# A Nanobody Against Holo-[acyl-carrier-protein] Synthase, Mutation by Mutation

The target is holo-[acyl-carrier-protein] synthase from Bacillus, the enzyme that loads acyl carrier protein with its phosphopantetheine arm. The binder is a nanobody, a single antibody domain of 115 residues. Every pose and every outcome below comes from a structure prediction model; nothing was measured at the bench.

Target sequence: MGIDIQSINEIESSIEKHGLKFLNKIFTSEEIAYCSNKHKPSQHFAARFSAKEAFLKALGTGIGSGFCLKDVVVLNKDSGEPYLTYCNQVNRVVIEKKLKAFVSLSHSLEYSIAQVILEHDLT

Starting binder sequence: QVQLQESGGGLVQAGGSLRLSCAVSGILISIAVMYWYRQAPGKQRELVAIILKSGTPQYADSAKGRFTISRDNTKNTVYLQMDNLKPEDTAVYYCNALRRGVGYWGQGTQVTVSS

A model of the two together, with the target as the first chain:
């Protein structure tokens, strides 16, 4: 299990200061399009950042070495429910270890939080 | 209250130029991050250019060397100069502002580049 909390204002400050350098390092073009269309984009960017960090924490020590946050992708079902998908080395690890991830997001006015639970997909 | 209005789109031949404008009311562009996005038919909306609060411009790879973002704080207006236009630049172009966690969008202006 992994949990992460992010200041919405600190994420917005990173966007304001670094622009594309920050956005492209952390988020896919699909994630940027999704968050930017929201009424409060910085809240959604912060939640995605939290989810990516929580996922890497759930993997544990040694496994996340060399992984980029951009390779953990947060998407939404039509219901609005978040789910994770993966690219590159992260995808290979998830397939190899037969991992299934459950993610939950929440926020306040100032913070976004994510929890990720990993289990073996034996179905 | 906050309004963004794009203008300057139109039909142009490949190799031509256009200058887009985004007139902003209700917020000061000097204290916001300003963006240009575009959306081609059947594609997702993509980021083209940013102008940071500092005035520093940044560009997506597809725009580098051909597009220039700028602003005039006294007119509260953001510009996108588009040079050496290609048919793949055909899209609706949107101005966007991020201020205090809130995003604001214009209605878009159509750019069509004929071959």
């Amino acid at each position: 299990m992994g949990i992460d909390i992010q200041s919405i204002n600190e994420i917005e400050s990173s966007i304001e200061k670094h622009g594309l350098k920050f956005l492209n390092k952390i988020f896919t073009s699909e994630e940027i399009a999704y968050c930017s269309n929201k009424h409060k984009p910085s809240q959604h960017f912060a939640a995605r950042f939290s989810a990516k960090e929580a996922f890497l924490k759930a993997l544990g020590t040694g496994i996340g070495s060399g992984f980029c946050l951009k390779d953990v992708v947060v998407l939404n079902k039509d219901s609005g429910e978040p789910y994770l998908t993966y690219c590159n080395q992260v995808n290979r690890v998830v397939i190899e270890k037969k991992l299934k991830a459950f993610v939950s997001l929440s926020h306040s006015l100032e913070y976004s939080i994510a929890q990720v639970i990993l289990e073996h997909d034996l179905t | 209250q906050v309004q963004l209005q794009e203008s300057g789109g139109g039909l142009v031949q490949a190799g031509g130029s256009l200058r887009l404008s985004c007139a902003v009311s209700g917020i000061l562009i000097s204290i916001a991050v300003m963006y240009w996005y575009r959306q081609a038919p059947g594609k997702q909306r993509e980021l083209v250019a940013i102008i940071l609060k500092s005035g520093t411009p940044q560009y997506a790879d597809s725009a580098k060397g051909r597009f220039t973002i700028s602003r005039d704080n006294t007119k509260n207006t953001v510009y996108l100069q588009m040079d050496n236009l290609k048919p793949e630049d055909t899209a609706v172009y949107y101005c966007n502002a991020l201020r205090r966690g809130v995003g604001y969008w214009g209605q878009g202006t159509q750019v069509t580049v004929s071959s």

Both chains are numbered sequentially as shown. In the starting pose, the nanobody sat on a mostly helical patch of the target between I8 and S42. CDR1 and CDR2 covered one side, where binder V33 and K53 met target E16, with K53 forming a salt bridge. Binder I50 and Q58 lay against target G19 and L20, and the Q58 side chain also hydrogen-bonded to the backbone of H18 and L20. CDR3 covered the other side: L98 touched target P41, R100 and G101 used their backbones to hydrogen-bond to E12, and G103 paired backbone to backbone with H39. Framework residues joined in, notably Y37 and W105 at target S36.

Each candidate carried mutations on the template, the best design so far, and replaced it only if it was predicted to do better.

## G101E and G103T

Honestly, the G101E, G103T mutant looked like a big step backward in the predictions, so the starting design remained the template. Both mutations put side chains on CDR3 glycines that had been making backbone hydrogen bonds, G101 to target E12 and G103 to H39. The model could not settle on a trustworthy pose for the candidate, so the fate of those bonds is unknown. One plausible problem is that E101 brought a negative charge towards E12, which is also acidic.

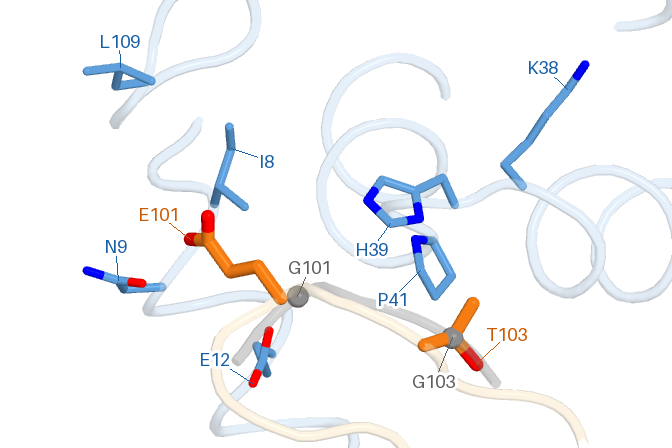
Close-up of G101E and G103T, with the old side chains in gray, the new ones in orange, and target residues including E12, H39 and P41 in blue. These views use one predicted model apiece and draw its polar contacts as dashes; the description keeps to bonds found in a majority of the models.

## L98Y and G101R

In the L98Y, G101R variant, the binder's predicted hold on the target was much weaker, and the template stayed put. L98 had rested on target P41, while G101 had bonded to E12 through its backbone. Again the predicted pose was too uncertain to read. An arginine near acidic E12 sounds attractive on charge alone, so the larger, more polar tyrosine at 98 may have been the trouble, though the pair was never separated.

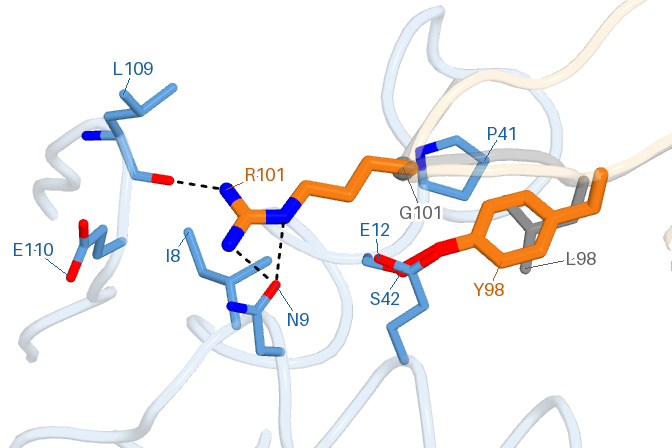
Close-up of L98Y and G101R near target residues E12, P41 and S42.

## Y59F and R100S

With Y59F and R100S installed, the binder was predicted to prove roughly equivalent, and the template was kept. Y59, in CDR2, had only grazed target L20, and F59 did the same. R100, in CDR3, had bonded to E12 through its backbone, and S100 kept that bond. The likely reason for the tie is that neither the tyrosine's hydroxyl nor the arginine's long side chain had a clear job at the interface.

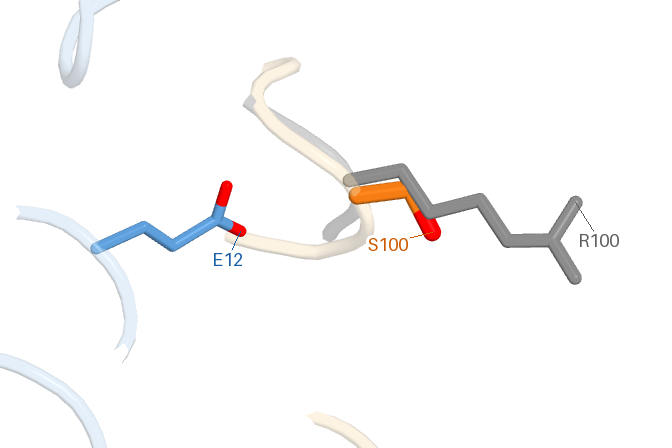
Close-up of R100S beside target residue E12.

## L52V and Q58N

Note: L52V with Q58N was expected to weaken the complex with the target severely, so the template did not change. Both positions are in CDR2. L52 had made only light contact with target I15, E16, K17 and G19, whereas Q58 packed on G19 and L20 and hydrogen-bonded to the backbone of H18 and L20. No reliable pose emerged. Asparagine is shorter than glutamine, so N58 may have struggled to reach those backbone groups, but L52V cannot be cleared of blame.

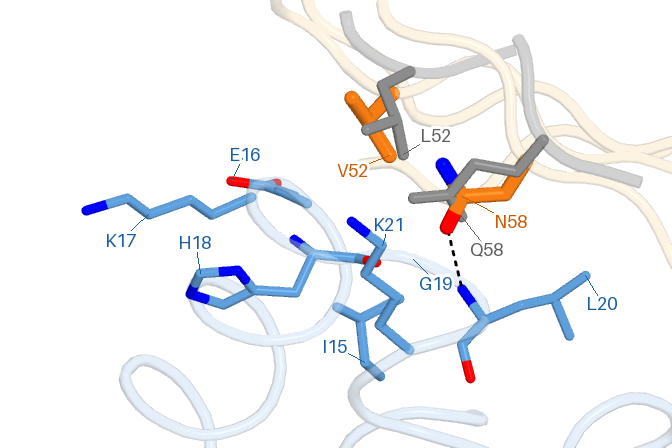
Close-up of L52V and Q58N around target residues E16, H18, G19 and L20.

## R100N and G101L

Swap in R100N and G101L and the binder ended up, by prediction, a stronger binder; this candidate became the new template. N100 kept the backbone hydrogen bond to target E12. L101 kept its own backbone bond to E12 and added something glycine could not: a side chain packed on I8 and E12. The neighboring L98, previously resting on P41, now touched E12 as well. The extra greasy surface offered by L101 probably helped, although R100N arrived with it and may have contributed.

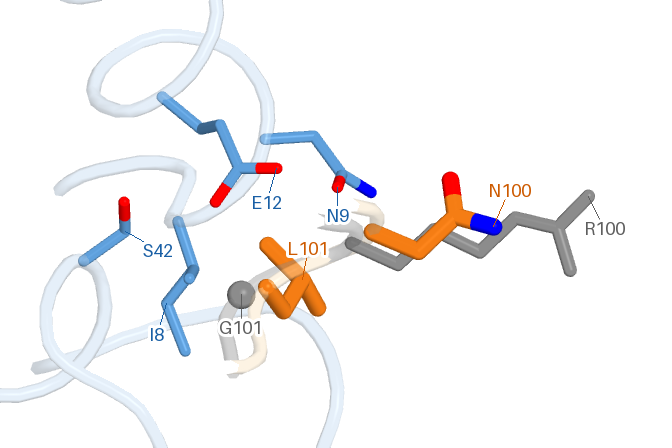
Close-up of R100N and G101L beside target residues I8, N9 and E12.

## Y59I and L101K

Introducing Y59I and L101K was predicted to leave binding to the target about where it was, so the template with L101 was retained. I59 still just grazed target L20. K101 held on to I8 and the backbone bond to E12, gave up leucine's packing on E12, and gained side-chain hydrogen bonds to N9 and to the backbone of L109. It seems the new polar contacts roughly paid for the lost greasy one.

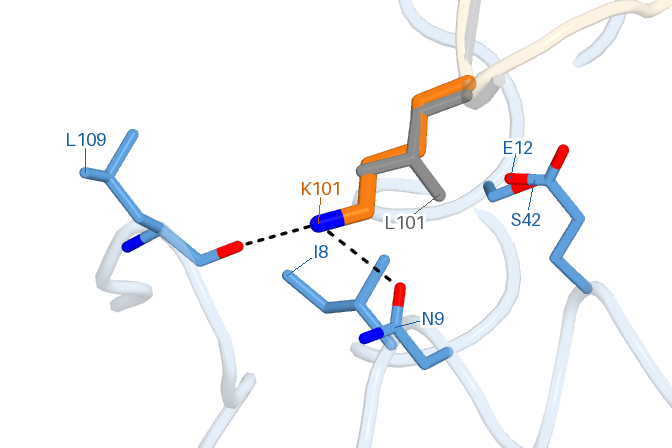
Close-up of L101K among target residues I8, N9, E12 and L109.

## I50Y and L98S

Honestly, the I50Y, L98S mutant looked like a major step backward in the modelling, and the template carried on. I50, in CDR2, had packed on target G19 and L20; L98, in CDR3, had packed on E12 and P41. The candidate's own pose was not dependable. Serine is small and polar, so S98 probably offered far less greasy surface than leucine, while the bulky tyrosine at 50 remains an equal suspect.

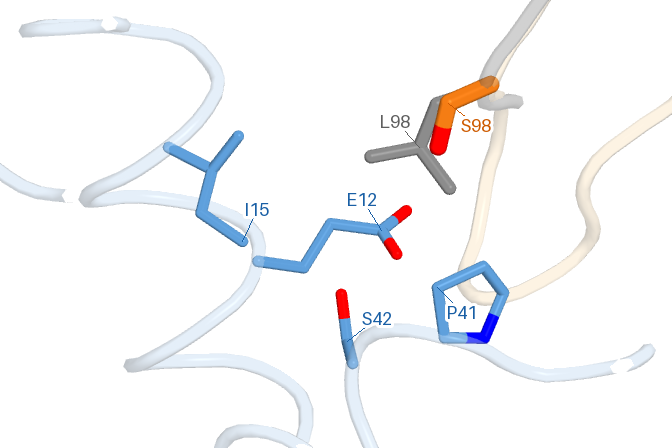
Close-up of L98S, laid onto the earlier design's pose, near target residues E12, I15 and P41.

## I50M and G103Q

In the I50M, G103Q variant, the binder's predicted hold on the target was much weaker, leaving the template in place. This time the contacts could be read. M50 still packed on target G19 and L20. Q103 kept the backbone pairing with H39, packed on P41, and used its side chain to hydrogen-bond to the backbone of S36 and K38. Yet the hydrogen bonds from Y37 and W105 to S36 vanished, along with Q44's packing on E30. Glutamine's bulk may have disturbed the neighboring framework contacts, making its new bonds a poor trade.

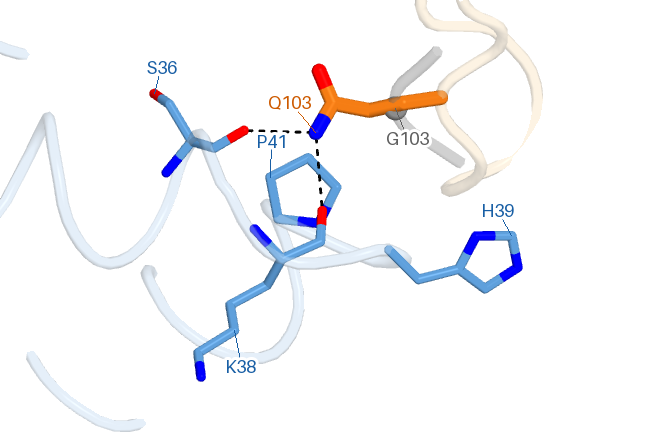
Close-up of G103Q near target residues S36, K38, H39 and P41.

## L52I and G103E

With L52I and G103E installed, the binder was predicted to prove a far inferior binder, and the template survived. L52 had been a light contact across target I15, E16, K17 and G19, and G103 had paired with the backbone of H39. The model offered no pose worth interpreting. A glutamate near the basic K38 and K40 might have looked promising, so size may matter more than charge at 103, where a glycine takes up almost no room.

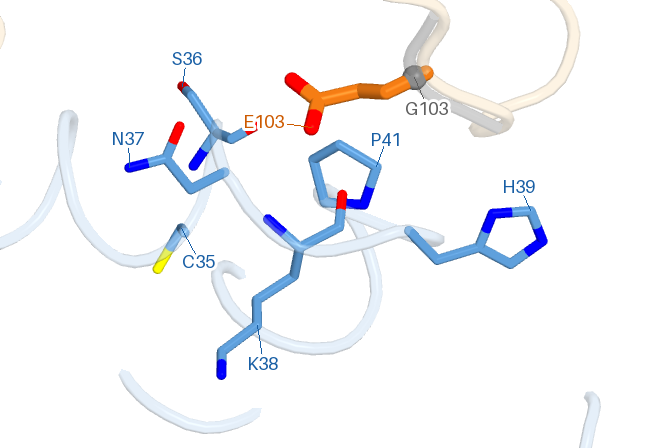
Close-up of G103E, laid onto the earlier design's pose, near target residues S36, K38, H39 and P41.

## L52F and Y59D

Note: L52F with Y59D was expected to weaken the complex with the target drastically, so the template stood. Both mutations fell in CDR2, at two residues with only light contacts: L52 along I15 to G19, and Y59 at L20. The pose was again too uncertain to show what became of them. Aspartate would place a negative charge beside greasy L20, a likely mismatch, but the larger ring at 52 could also have done harm.

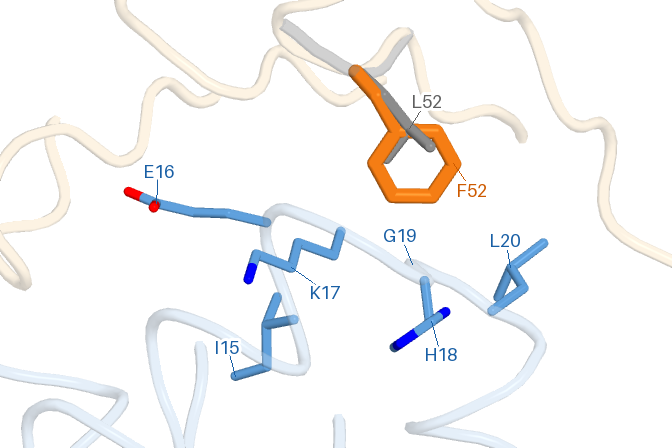
Close-up of L52F, laid onto the earlier design's pose, near target residues I15, E16, K17 and G19.

## I31N and Y59L

Swap in I31N and Y59L and the binder ended up, according to the model, a stronger binder; both mutations joined the template. The contacts do little to explain why. Neither I31 nor N31, in CDR1, held any lasting contact with the target, and L59 grazed L20 much as tyrosine had. The one visible gain was elsewhere, where W105 now packed on target N37 too. Which mutation mattered remains open.

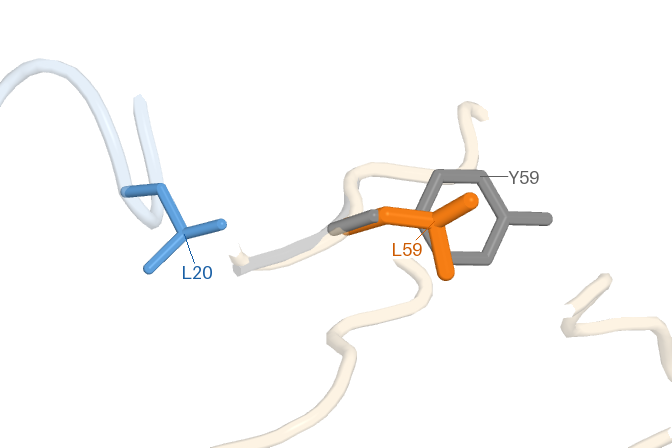
Close-up of Y59L beside target residue L20.

## Y35F and V102L

Introducing Y35F and V102L was predicted to raise binding to the target, and this candidate became the template. In CDR1, Y35 had brushed target I15; F35 brushed both I15 and L23. In CDR3, V102 had made slight contact with H39 and P41, whereas L102 packed properly on H39 and K40. L98 also picked up I15. Leucine's longer side chain probably helped 102 cover more of the target, though the share owed to Y35F is unknown.

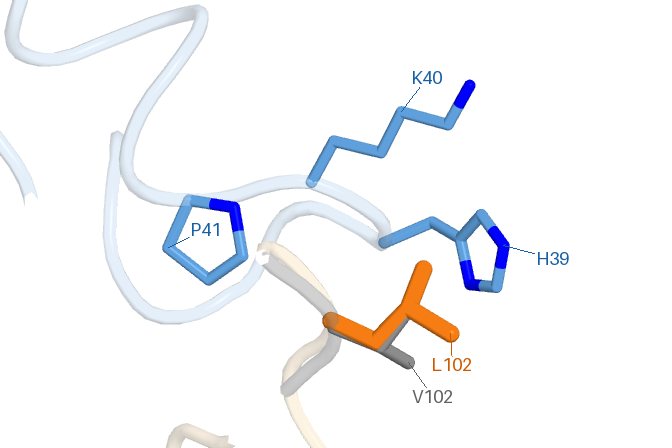
Close-up of V102L near target residues H39, K40 and P41.

## K53R and L102N

Honestly, the K53R, L102N mutant looked like a wash in the predictions, and the template kept K53 and L102. R53 preserved both the packing on target E16 and the salt bridge, as expected of one positive charge replacing another. N102 gave up leucine's packing on H39 and K40 but gained a hydrogen bond to K40.

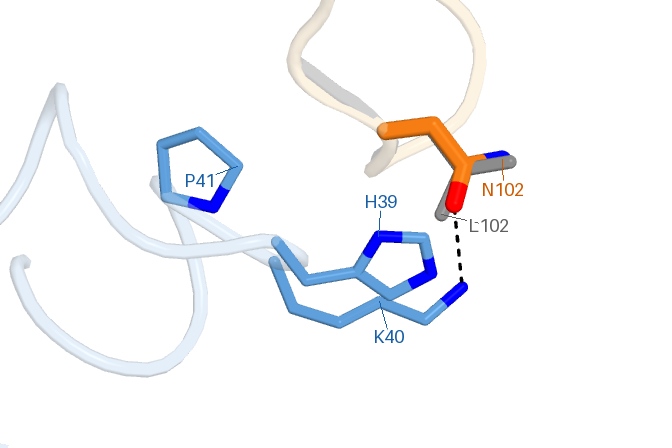
Close-up of L102N near target residues H39, K40 and P41.

## F35I and K53Y

In the F35I, K53Y variant, the binder's predicted hold on the target was much weaker, so the template was unchanged. I35 lost F35's light touch on target I15 and L23. Y53 could not form the salt bridge to E16 and only skimmed that residue, while L52 gained some packing on H18. Losing the positive charge opposite E16 is the likeliest culprit, with F35I a possible accomplice.

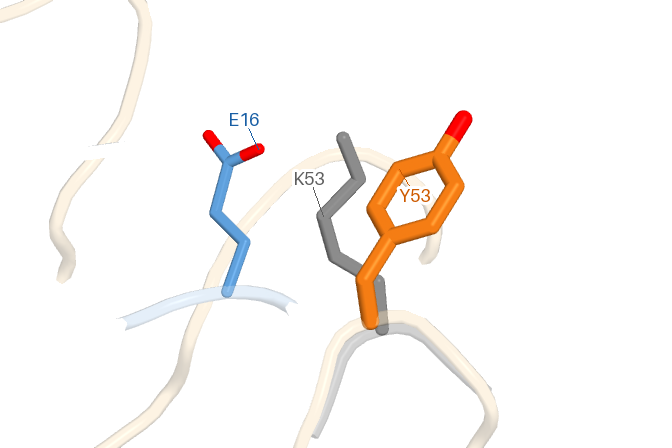
Close-up of K53Y beside target residue E16.

## L98N and N100Y

With L98N and N100Y installed, the binder was predicted to prove a far inferior binder, and the template held. L98 had packed on target E12, I15 and P41; N98 retained only a faint touch on P41. Y100 kept the backbone hydrogen bond to E12. The loss of leucine's greasy surface probably did much of the damage, although the bulky tyrosine next door cannot be excluded.

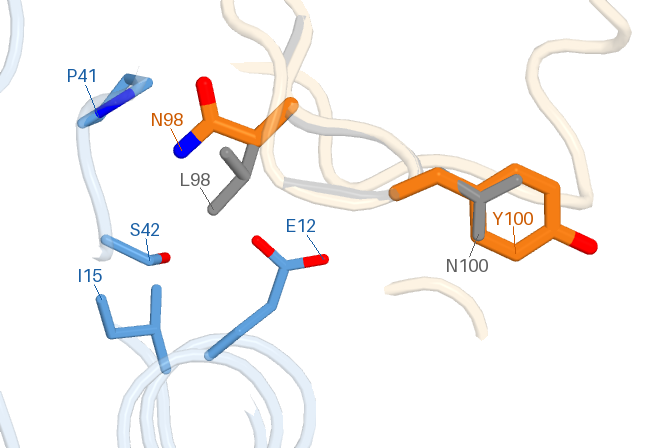
Close-up of L98N and N100Y near target residues E12, I15 and P41.

## V33I and L52R

Note: V33I with L52R was expected to leave the strength of the complex about the same, so neither mutation was adopted. I33 packed on target I15 as well as E16. R52 packed on E16 and reached the backbone of K17 with a side-chain hydrogen bond. K53 and S54 gained backbone bonds to E16, but K53's salt bridge disappeared, as did Y37's bond to S36 and L98's packing on I15. The gains and losses appear to have cancelled out.

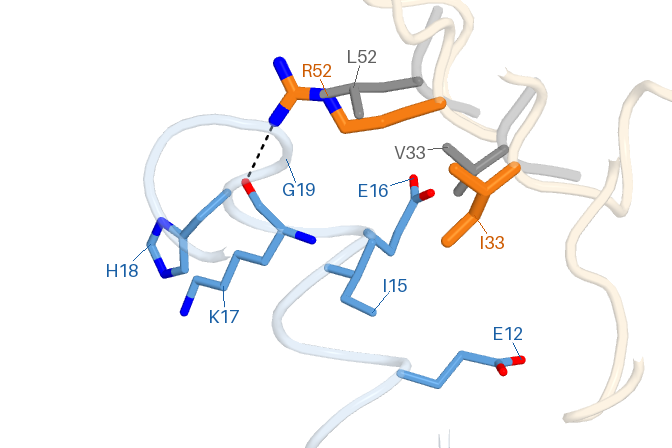
Close-up of V33I and L52R near target residues I15, E16 and K17.

## The final design

The best design overall was the template set by Y35F and V102L. It differs from the start by I31N, Y35F, Y59L, R100N, G101L and V102L, and is predicted to bind far better, in a pose the model holds with confidence.

Final binder sequence: QVQLQESGGGLVQAGGSLRLSCAVSGILISNAVMFWYRQAPGKQRELVAIILKSGTPQLADSAKGRFTISRDNTKNTVYLQMDNLKPEDTAVYYCNALRNLLGYWGQGTQVTVSS

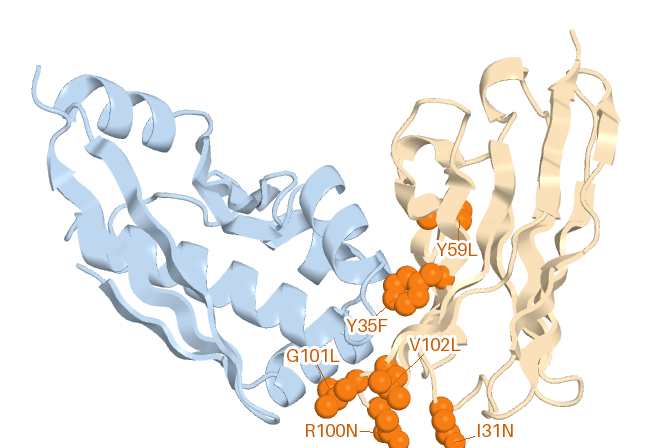
The whole final complex, with the target in pale blue, the binder in pale orange, and the side chains that differ from the start as orange spheres.

## What this target wants from a binder

The predictions favor a binder that meets this patch with greasy side chains at a few CDR3 positions, a positive charge opposite E16, and little bulk near H39.

At 98, leucine reaches target E12, I15 and P41; tyrosine, serine and asparagine all came with large predicted losses, each alongside another mutation. At 101, leucine looks good and lysine about as good, while glutamate beside E12 is best avoided. Position 102 accepts leucine or asparagine. Position 100 appears to work through its backbone, so its side chain seems less critical, with tyrosine in doubt. Glycine is the safe choice at 103, since threonine, glutamine and glutamate all appeared in much weaker candidates.

In CDR2, position 53 wants lysine or arginine for E16. Glutamine at 58 looks worth keeping for its bonds to the backbone of H18 and L20, and isoleucine at 50 for its fit against G19 and L20, though neither was tested alone. Position 59 tolerates tyrosine or greasy residues near L20, but a negative charge there is a risk. Position 52 is unresolved: arginine was tolerated, while valine, isoleucine and phenylalanine each failed beside another suspect.

In CDR1, valine or isoleucine suits 33, and phenylalanine is the favored choice at 35. Framework residues Y37, L47 and W105 were never varied, but their contacts with S36 and L20 argue for leaving them alone. G103Q carries the broader warning: new hydrogen bonds are a poor bargain if they come with the loss of those already holding the interface together.